# Reading the interface between a minibinder and ClpC1

The starting design is a 68-residue helical minibinder that lays its first and third helices against ClpC1, the ATP-binding subunit of the ATP-dependent Clp protease of Actinomycetes. Every structure and outcome here is a computed prediction, and no binding has been measured.

Target sequence: MFERFSMDARAVVIGAQQEARDVKSPQIGPEHLVLALLSVKTEPVHGILADAGIEEDMARSTVVAHGTALSDADAEALESIGIDLDAVRQSLEQNFGKGVLDPEQPSEKRGWFGRKSGHIGFTRDAKKAIELSLREALARKDDHIGAEHIFLGVLRVAEGTTKEILEVRVGVGELRRRVHAALDDRAA

Starting binder: NEEEEEEEKEIEKILDEFEKALDEYSDEEWKEKVKFLEEKKEKTKSPRMRSVYEKMIEMVKLLYGEDQ

In silico complex, binder last:
């Protein structure tokens, strides 16, 4: 019984990180999971998205327009602050030994920048979407966690920009029904 | 059946703890959560629960791990 995140589900999660980087977002949100679902093009999810009129270029434009993206100037300012903070941490560790840094002090500044060297974290809602993908697969007693379950998780947290990208021809409720129908057909 | 219902309650408890931690959870704490889940996986005699713990471990690593 090997019930794991499928290759496609992993590709979506990894792809969302790249999508967030491509639009210069400081964090990976549910909107970037949608972009990854569109980009990875796994069936039946790709067909469901296409039939609902959800298109990759239009979705990406919406993400950029509405704003987890930073301007180049904003990204440079945040990166400069982050570089300075990292240099301060390095200096303190060298001067006072490793482990002298108090999480309370560095954590405060990390919160406003939110990014480590080359790695960006998931937003609260994106983390919830991935947790909900697991709950959806467990509730259905599916033998895997696929891109379908990630999409179900995203649908459950969809608001703001994410909801705007998704509700082109039909609502979130209908999208959810189509995903469940596709999962039911695969289990048969 | 009652065994399956008890397993579902255990799953819900662990997931509810993860969801609650989303507000308080530091990225550094994910390794402790993996260790906790690995211990649960090793101790269980239920093949189903072993599989569930493995999915939870993968979920934590996908969300918080630096290598993907």
């Amino acid at each position: 019984m090997f019930e794991r995140f499928s290759m496609d589900a992993r590709a979506v999660v990894i792809g969302a990180q790249q999508e967030a980087r491509d639009v210069k977002s400081p964090q990976i949100g549910p909107e970037h999971l949608v972009l990854a679902l569109l980009s990875v093009k796994t069936e039946p999810v790709h067909g469901i998205l296409a039939d609902a009129g959800i298109e990759e270029d239009m979705a990406r434009s919406t993400v950029v327009a509405h704003g987890t993206a930073l301007s180049d100037a904003d990204a440079e300012a945040l990166e400069s602050i982050g570089i300075d903070l990292d240099a301060v941490r390095q200096s303190l560790e060298q001067n006072f030994g490793k482990g002298v840094l108090d999480p309370e002090q560095p954590s405060e500044k990390r919160g406003w920048f939110g990014r480590k060297s080359g790695h960006i974290g998931f937003t609260r809602d994106a983390k919830k979407a991935i947790e909900l993908s697991l709950r959806e697969a467990l509730a259905r007693k599916d033998d895997h966690i696929g891109a379908e379950h990630i999409f179900l998780g995203v649908l459950r947290v969809a608001e703001g920009t994410t909801k705007e990208i998704l509700e082109v021809r039909v609502g979130v409720g209908e999208l959810r029904r189509r995903v469940h129908a596709a999962l039911d057909d695969r289990a048969a | 059946n009652e065994e399956e219902e008890e397993e579902e309650k255990e799953i819900e408890k662990i997931l509810d703890e993860f969801e609650k931690a989303l507000d308080e959870y530091s990225d550094e704490e994910w390794k402790e959560k993996v260790k906790f889940l690995e211990e649960k996986k090793e101790k269980t005699k239920s093949p189903r629960m072993r599989s569930v713990y493995e999915k939870m471990i993968e979920m934590v690593k996908l969300l918080y791990g630096e290598d993907q």

In and just after helix 1, binder D16, E19 and D23 form salt bridges with a basic stretch of the target comprising R124, K128 and R135. Helix 3 sets M59, L62 and L63 into a hydrophobic patch around target F5, V13, F122 and I130. Each mutant is compared with the parent sequence, meaning the best design so far.

## L62Y

Problem: After L62Y, how well is this binder expected to bind?

Solution: Probably far less well than before. L62, on helix 3, rests against target F5, R10 and V13, whereas the tyrosine mutant cannot be placed reliably. The site may lack room for a ring and its hydroxyl. We keep leucine.

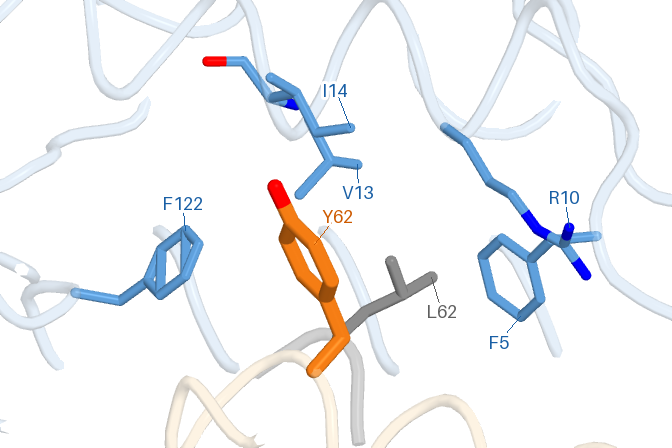
L62Y beside target F5, R10, V13, I14 and F122, with the old side chain gray, the new one orange and target residues blue. These views use one predicted model apiece and draw its polar contacts as dashes; the discussion ignores those that don't recur across predictions.

## L15Y

Problem: Is L15Y tolerated without loss of predicted affinity?

Solution: No, predicted affinity falls. L15, on helix 1, lies against target R135 and makes a backbone hydrogen bond to it. Tyrosine touches target E131 and R135 and hydrogen-bonds to their backbone, but binder D16 loses its salt bridge to R135, and binder E58 and M59 give up interactions with target F5. Accommodating the ring seems to cost more than it brings.

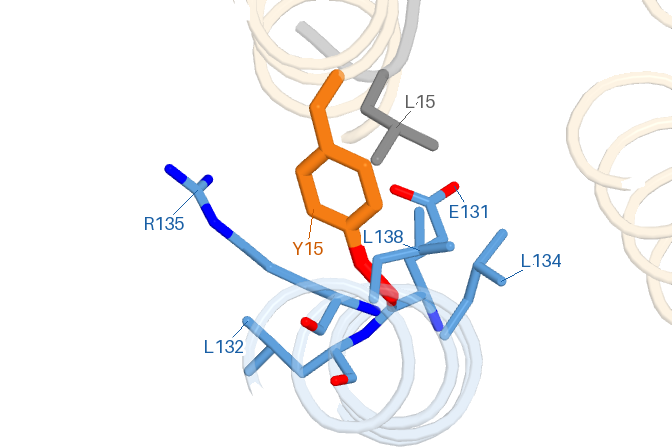
L15Y among target E131, L134, R135 and L138.

## Y25K

Problem: Does Y25K reduce the binder's modelled affinity for the target?

Solution: No, it is predicted to raise it. Position 25 lies in a binder loop, where neither side chain keeps hold of the target, so direct contacts do not explain the gain. Lysine might simply suit this acidic stretch of the binder. Y25K joins the parent sequence.

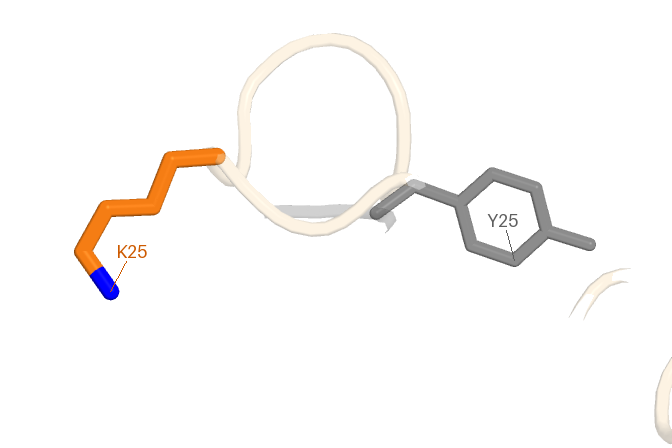
Y25K, with the old binder laid onto the new pose and no target residue near enough to draw.

## K55A

Problem: Would the K55A mutant be expected to bind better or worse than the parent sequence?

Solution: Better, by prediction. In the current parent, K55 on helix 3 touches target R4, L134 and I145. Alanine reaches only R4. Meanwhile binder L15 and L22 gain contacts with target E131 and R124, respectively, and binder D27 loses a salt bridge to target K127. Removing a long, positive side chain from between an arginine and hydrophobic residues may let the helices settle. The parent sequence now carries Y25K+K55A.

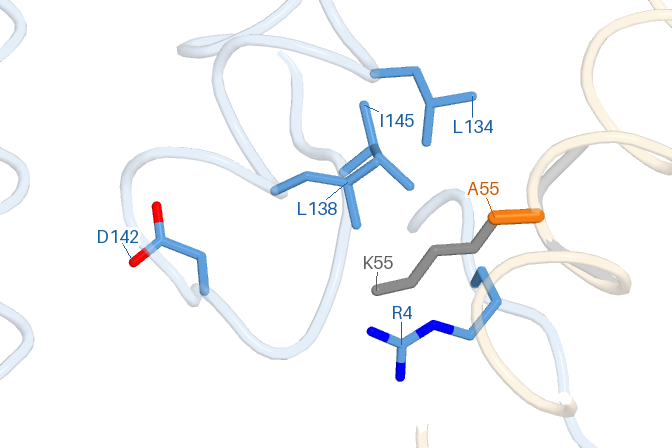
K55A near target R4, L134, L138 and I145.

## A55E

Problem: With A55E in place, how well should the binder bind?

Solution: Far less well, the prediction says. Glutamate adds a salt bridge to alanine's contact with target R4 and extends to L134 and I145, while binder L15 leaves target E131. Stripping water from a carboxylate beside hydrophobic residues probably costs more than the ion pair repays. Alanine stays.

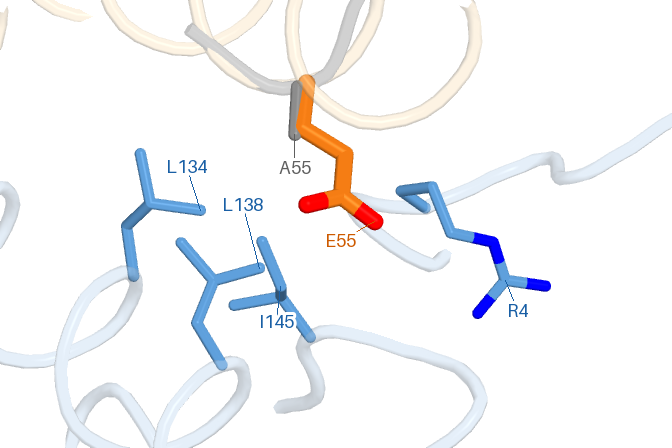
A55E facing target R4, L134, L138 and I145.

## M59I

Problem: Can the binder take M59I without losing predicted affinity?

Solution: Yes, computed affinity is about unchanged. M59, on helix 3, sits against target F5, I130 and E131. Isoleucine keeps F5 and I130 and exchanges E131 for L134, while helix 1 gains some contacts and loses others. Either hydrophobic shape appears able to cover this patch, and the parent sequence retains methionine.

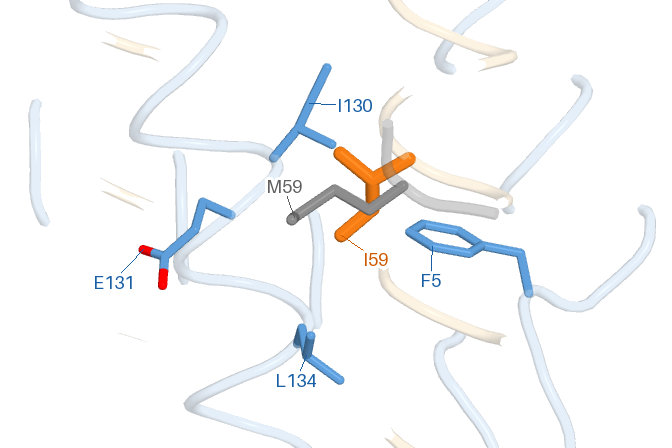
M59I against target F5, I130, E131 and L134.

## L15K

Problem: Does L15K lower the expected affinity?

Solution: Yes, the predicted drop is large. Leucine lies across target E131 and R135, but the lysine mutant has no dependable placement from which to read contacts. Although lysine could in principle pair with E131, it sacrifices a branched hydrophobic surface and may be repelled by R135. Leucine remains.

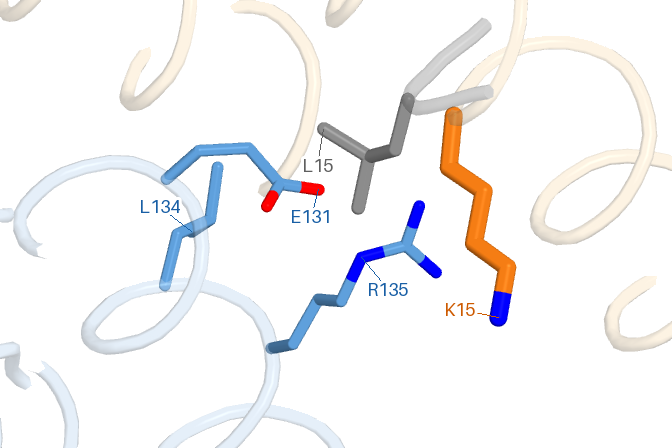
The L15K mutant laid onto the earlier design's pose, beside target E131, L134 and R135.

## E58Q

Problem: Should the E58Q mutant bind better or worse than the parent sequence?

Solution: Neither; it is predicted to bind about the same. E58, on helix 3, touches target F5, hydrogen-bonds to its backbone and pairs with target R10. Glutamine forfeits the salt bridge but preserves both interactions with F5 and also meets target R4. The charge therefore looks dispensable, though with no gain we keep glutamate.

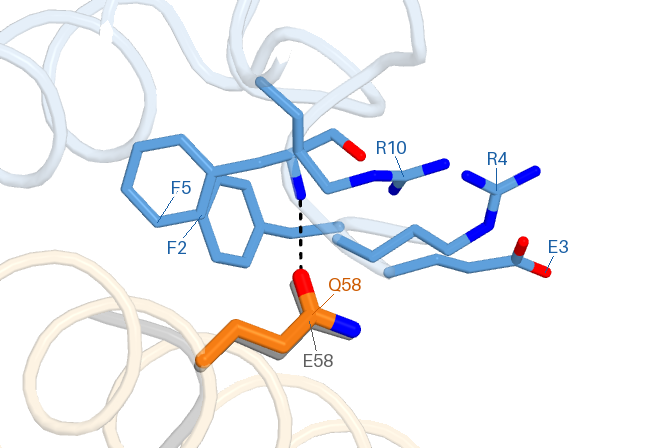
E58Q alongside target R4, F5 and R10.

## D67W

Problem: After D67W, what strength of binding should we expect?

Solution: Modelled binding is about as strong as before. D67, in the binder's C-terminal tail, has no lasting partner on the target. Tryptophan reaches target I14 and Q17, but pinning down a loose tail may offset what the ring gains. The mutation is not carried forward.

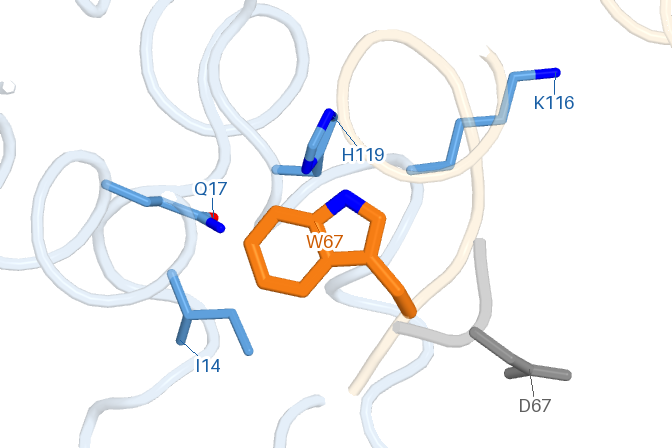
D67W near target I14, Q17, K116 and H119.

## E58I

Problem: Is E58I tolerated with predicted affinity intact?

Solution: No, computed affinity is lower. Isoleucine touches target R4 and F5, but its side chain can neither pair with R10 nor hydrogen-bond to the F5 backbone. Since glutamine drops the salt bridge at no evident cost, the hydrogen bond is the likelier loss to matter. Isoleucine's beta branching may also suit the helix less well. Glutamate stays.

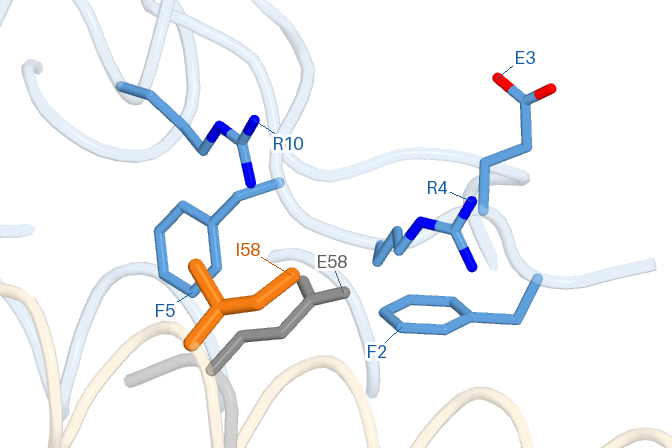
E58I beside target R4, F5 and R10.

## L63F

Problem: Does L63F weaken the binder's modelled hold on the target?

Solution: Yes, it is predicted to weaken it. Near the end of helix 3, leucine and phenylalanine both contact target F122, K127 and I130. With the ring, however, the binder shifts: its L62 meets target F122 and its M59 leaves target F5. The extra bulk seems to displace the helix, so we keep leucine.

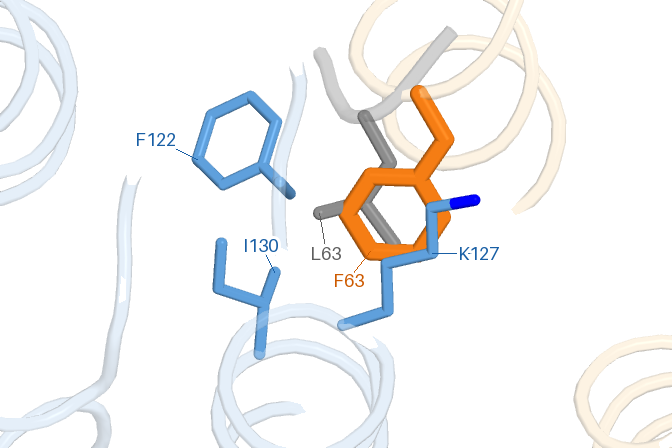
L63F against target F122, K127 and I130.

## Q68K

Problem: Would Q68K give stronger or weaker predicted binding than the parent sequence?

Solution: Neither; the prediction hardly moves. Glutamine at the binder's last position makes no persistent contact, while lysine lies against target Q17 and F122. As with D67W, added contact from the tail seems to count for little, and the parent sequence is unchanged.

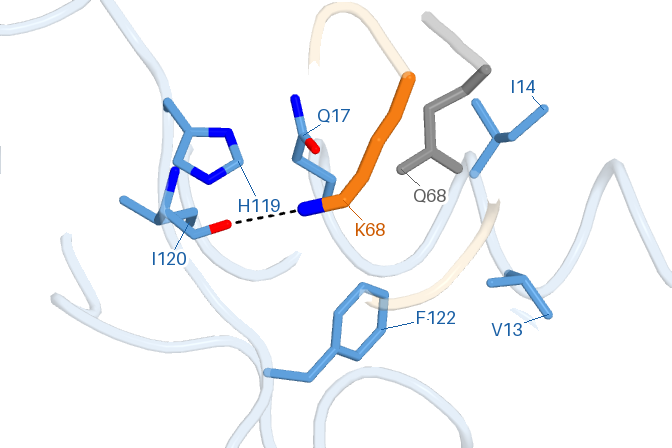
Q68K near target V13, Q17, H119 and F122.

## A55L

Problem: How well is the binder likely to bind after A55L?

Solution: It is expected to bind less well than before. Where alanine meets only target R4, leucine also reaches F2, F5, L134 and I145. These hydrophobic neighbours look like a good chemical match, so size is the more plausible problem: leucine may prop helix 3 away from its preferred seat. Alanine is retained.

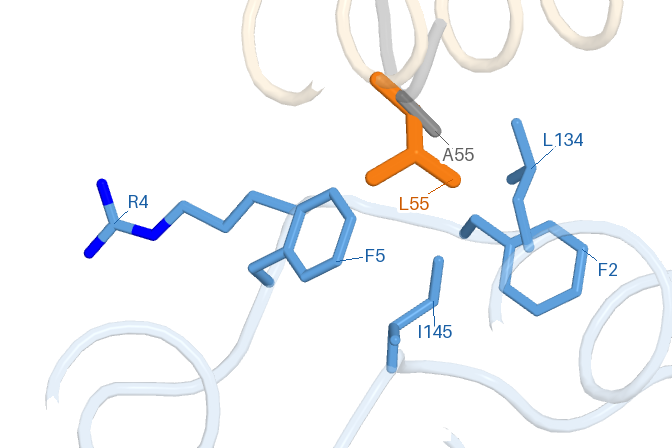
A55L among target F2, R4, F5, L134 and I145.

## A55D

Problem: Is A55D accepted at no cost in computed affinity?

Solution: No, predicted affinity falls steeply. Aspartate keeps alanine's contact with target R4, forms a salt bridge to it, touches F5 and I145, and hydrogen-bonds to the F5 backbone. These gains do not explain the result. Partial burial of a charge and aspartate's poor helix propensity are possible causes. We stay with alanine.

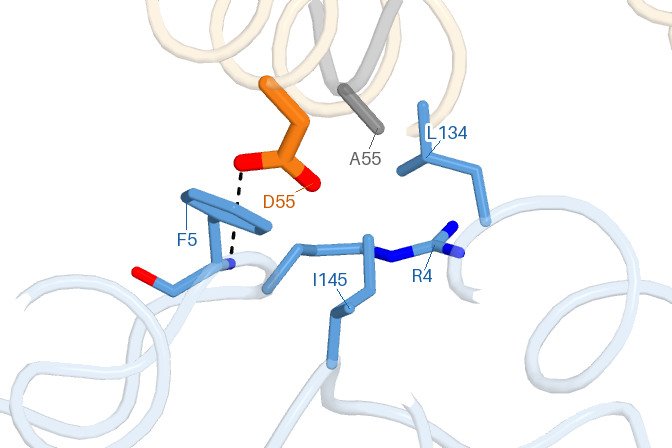
A55D facing target R4, F5, L134 and I145.

## A55Q

Problem: Does A55Q reduce predicted affinity for ClpC1?

Solution: Yes, the modelled reduction is large. Glutamine extends past alanine's partner, target R4, to I145. Because it is neutral, negative charge cannot be the only difficulty at this position. Lysine, glutamate, leucine, aspartate and glutamine all trail alanine, which suggests a preference for smallness, with acid and amide groups especially costly. The parent sequence stands.

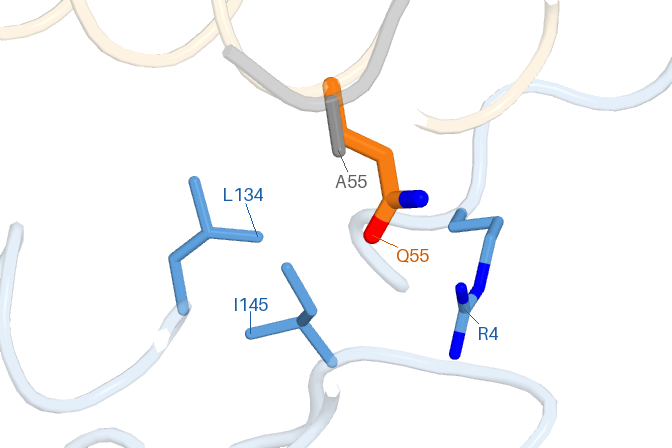
A55Q beside target R4, L134 and I145.

## E12L

Problem: Would the E12L mutant be predicted to bind better or worse than its parent?

Solution: Far worse, by prediction. On helix 1, both glutamate and leucine merely graze target R135. The mutant even gains a salt bridge from binder E8 to target K141 and a contact from binder M56 to target L134, so the contacts leave the loss unexplained. Perhaps E12 attracts the basic target surface from a distance. It stays.

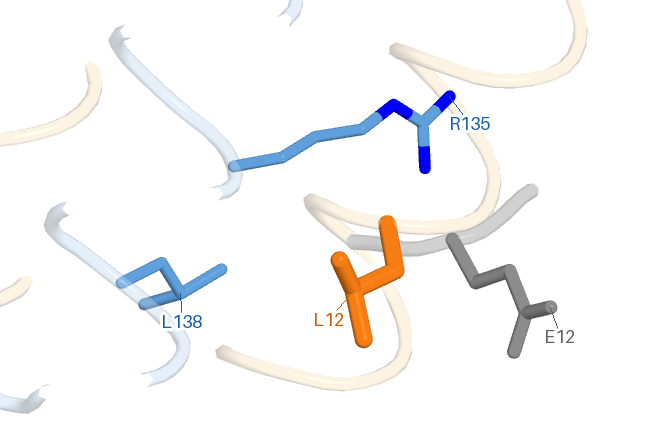
E12L near target R135 and L138.

## L15Q

Problem: After L15Q, how well should this binder hold its target?

Solution: Predicted binding is weaker than before. Leucine spans target E131 and R135, whereas glutamine keeps only R135, adding a backbone hydrogen bond to it. Binder D27 also regains its salt bridge to target K127. Taken with tyrosine and lysine, this suggests that position 15 prefers a moderately sized aliphatic side chain, and leucine is kept.

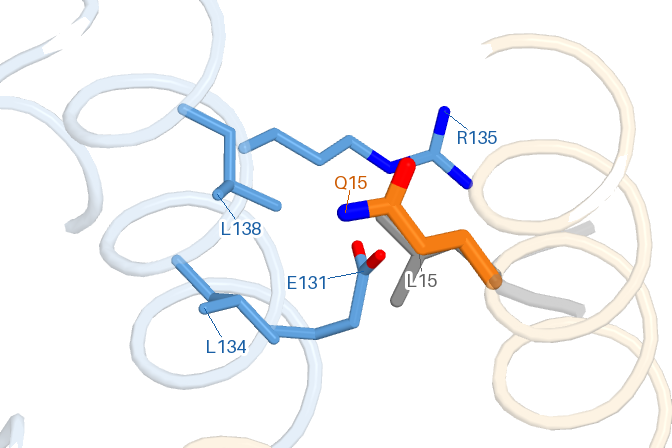
L15Q among target E131, L134, R135 and L138.

## E19D

Problem: Is E19D tolerated without loss of expected affinity?

Solution: Yes, predicted affinity stays about level. E19, on helix 1, pairs with target K128 while lying close to the like charge of target E131. Aspartate does both and also pairs with R135, but binder L15 and L22 lose their contacts with target E131 and R124. The gains and losses may cancel, and the mutation is not adopted.

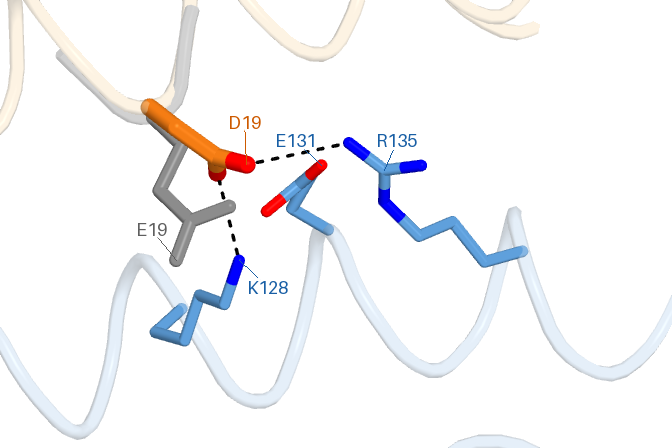
E19D beside target K128, E131 and R135.

## What ClpC1 wants from a binder

The best design overall is Y25K+K55A. It is predicted to bind far better than the starting design, and its interface is modelled with confidence.

Final binder: NEEEEEEEKEIEKILDEFEKALDEKSDEEWKEKVKFLEEKKEKTKSPRMRSVYEAMIEMVKLLYGEDQ

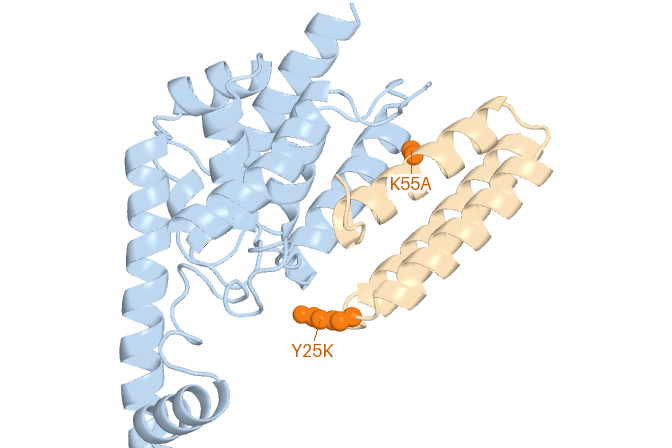
The whole final complex, with the target pale blue, the binder pale orange and the Y25K+K55A side chains as orange spheres.

The predictions favor aliphatic side chains at binder positions 59, 62 and 63, covering target F5, V13, F122 and I130. Methionine or isoleucine serves at 59, while leucine outperforms the aromatic replacements tried at 62 and 63. Nearby, they favor a small residue at 55, and a glutamate or glutamine at 58 that can hydrogen-bond to the backbone of target F5.

Along helix 1, the favored arrangement sets L15 against target E131 and R135 and L22 against target R124, K127 and K128, with acidic residues at 16, 19 and the adjoining 23 meeting the target's positive charges. Glutamate at 12 and lysine at 25 are preferred too, despite little or no direct contact.

The predictions argue against enlarging position 55, placing polar or charged groups at 15, or swapping E12 for leucine, and they show little return from the tail. On this surface, added contacts alone are a poor guide to predicted affinity.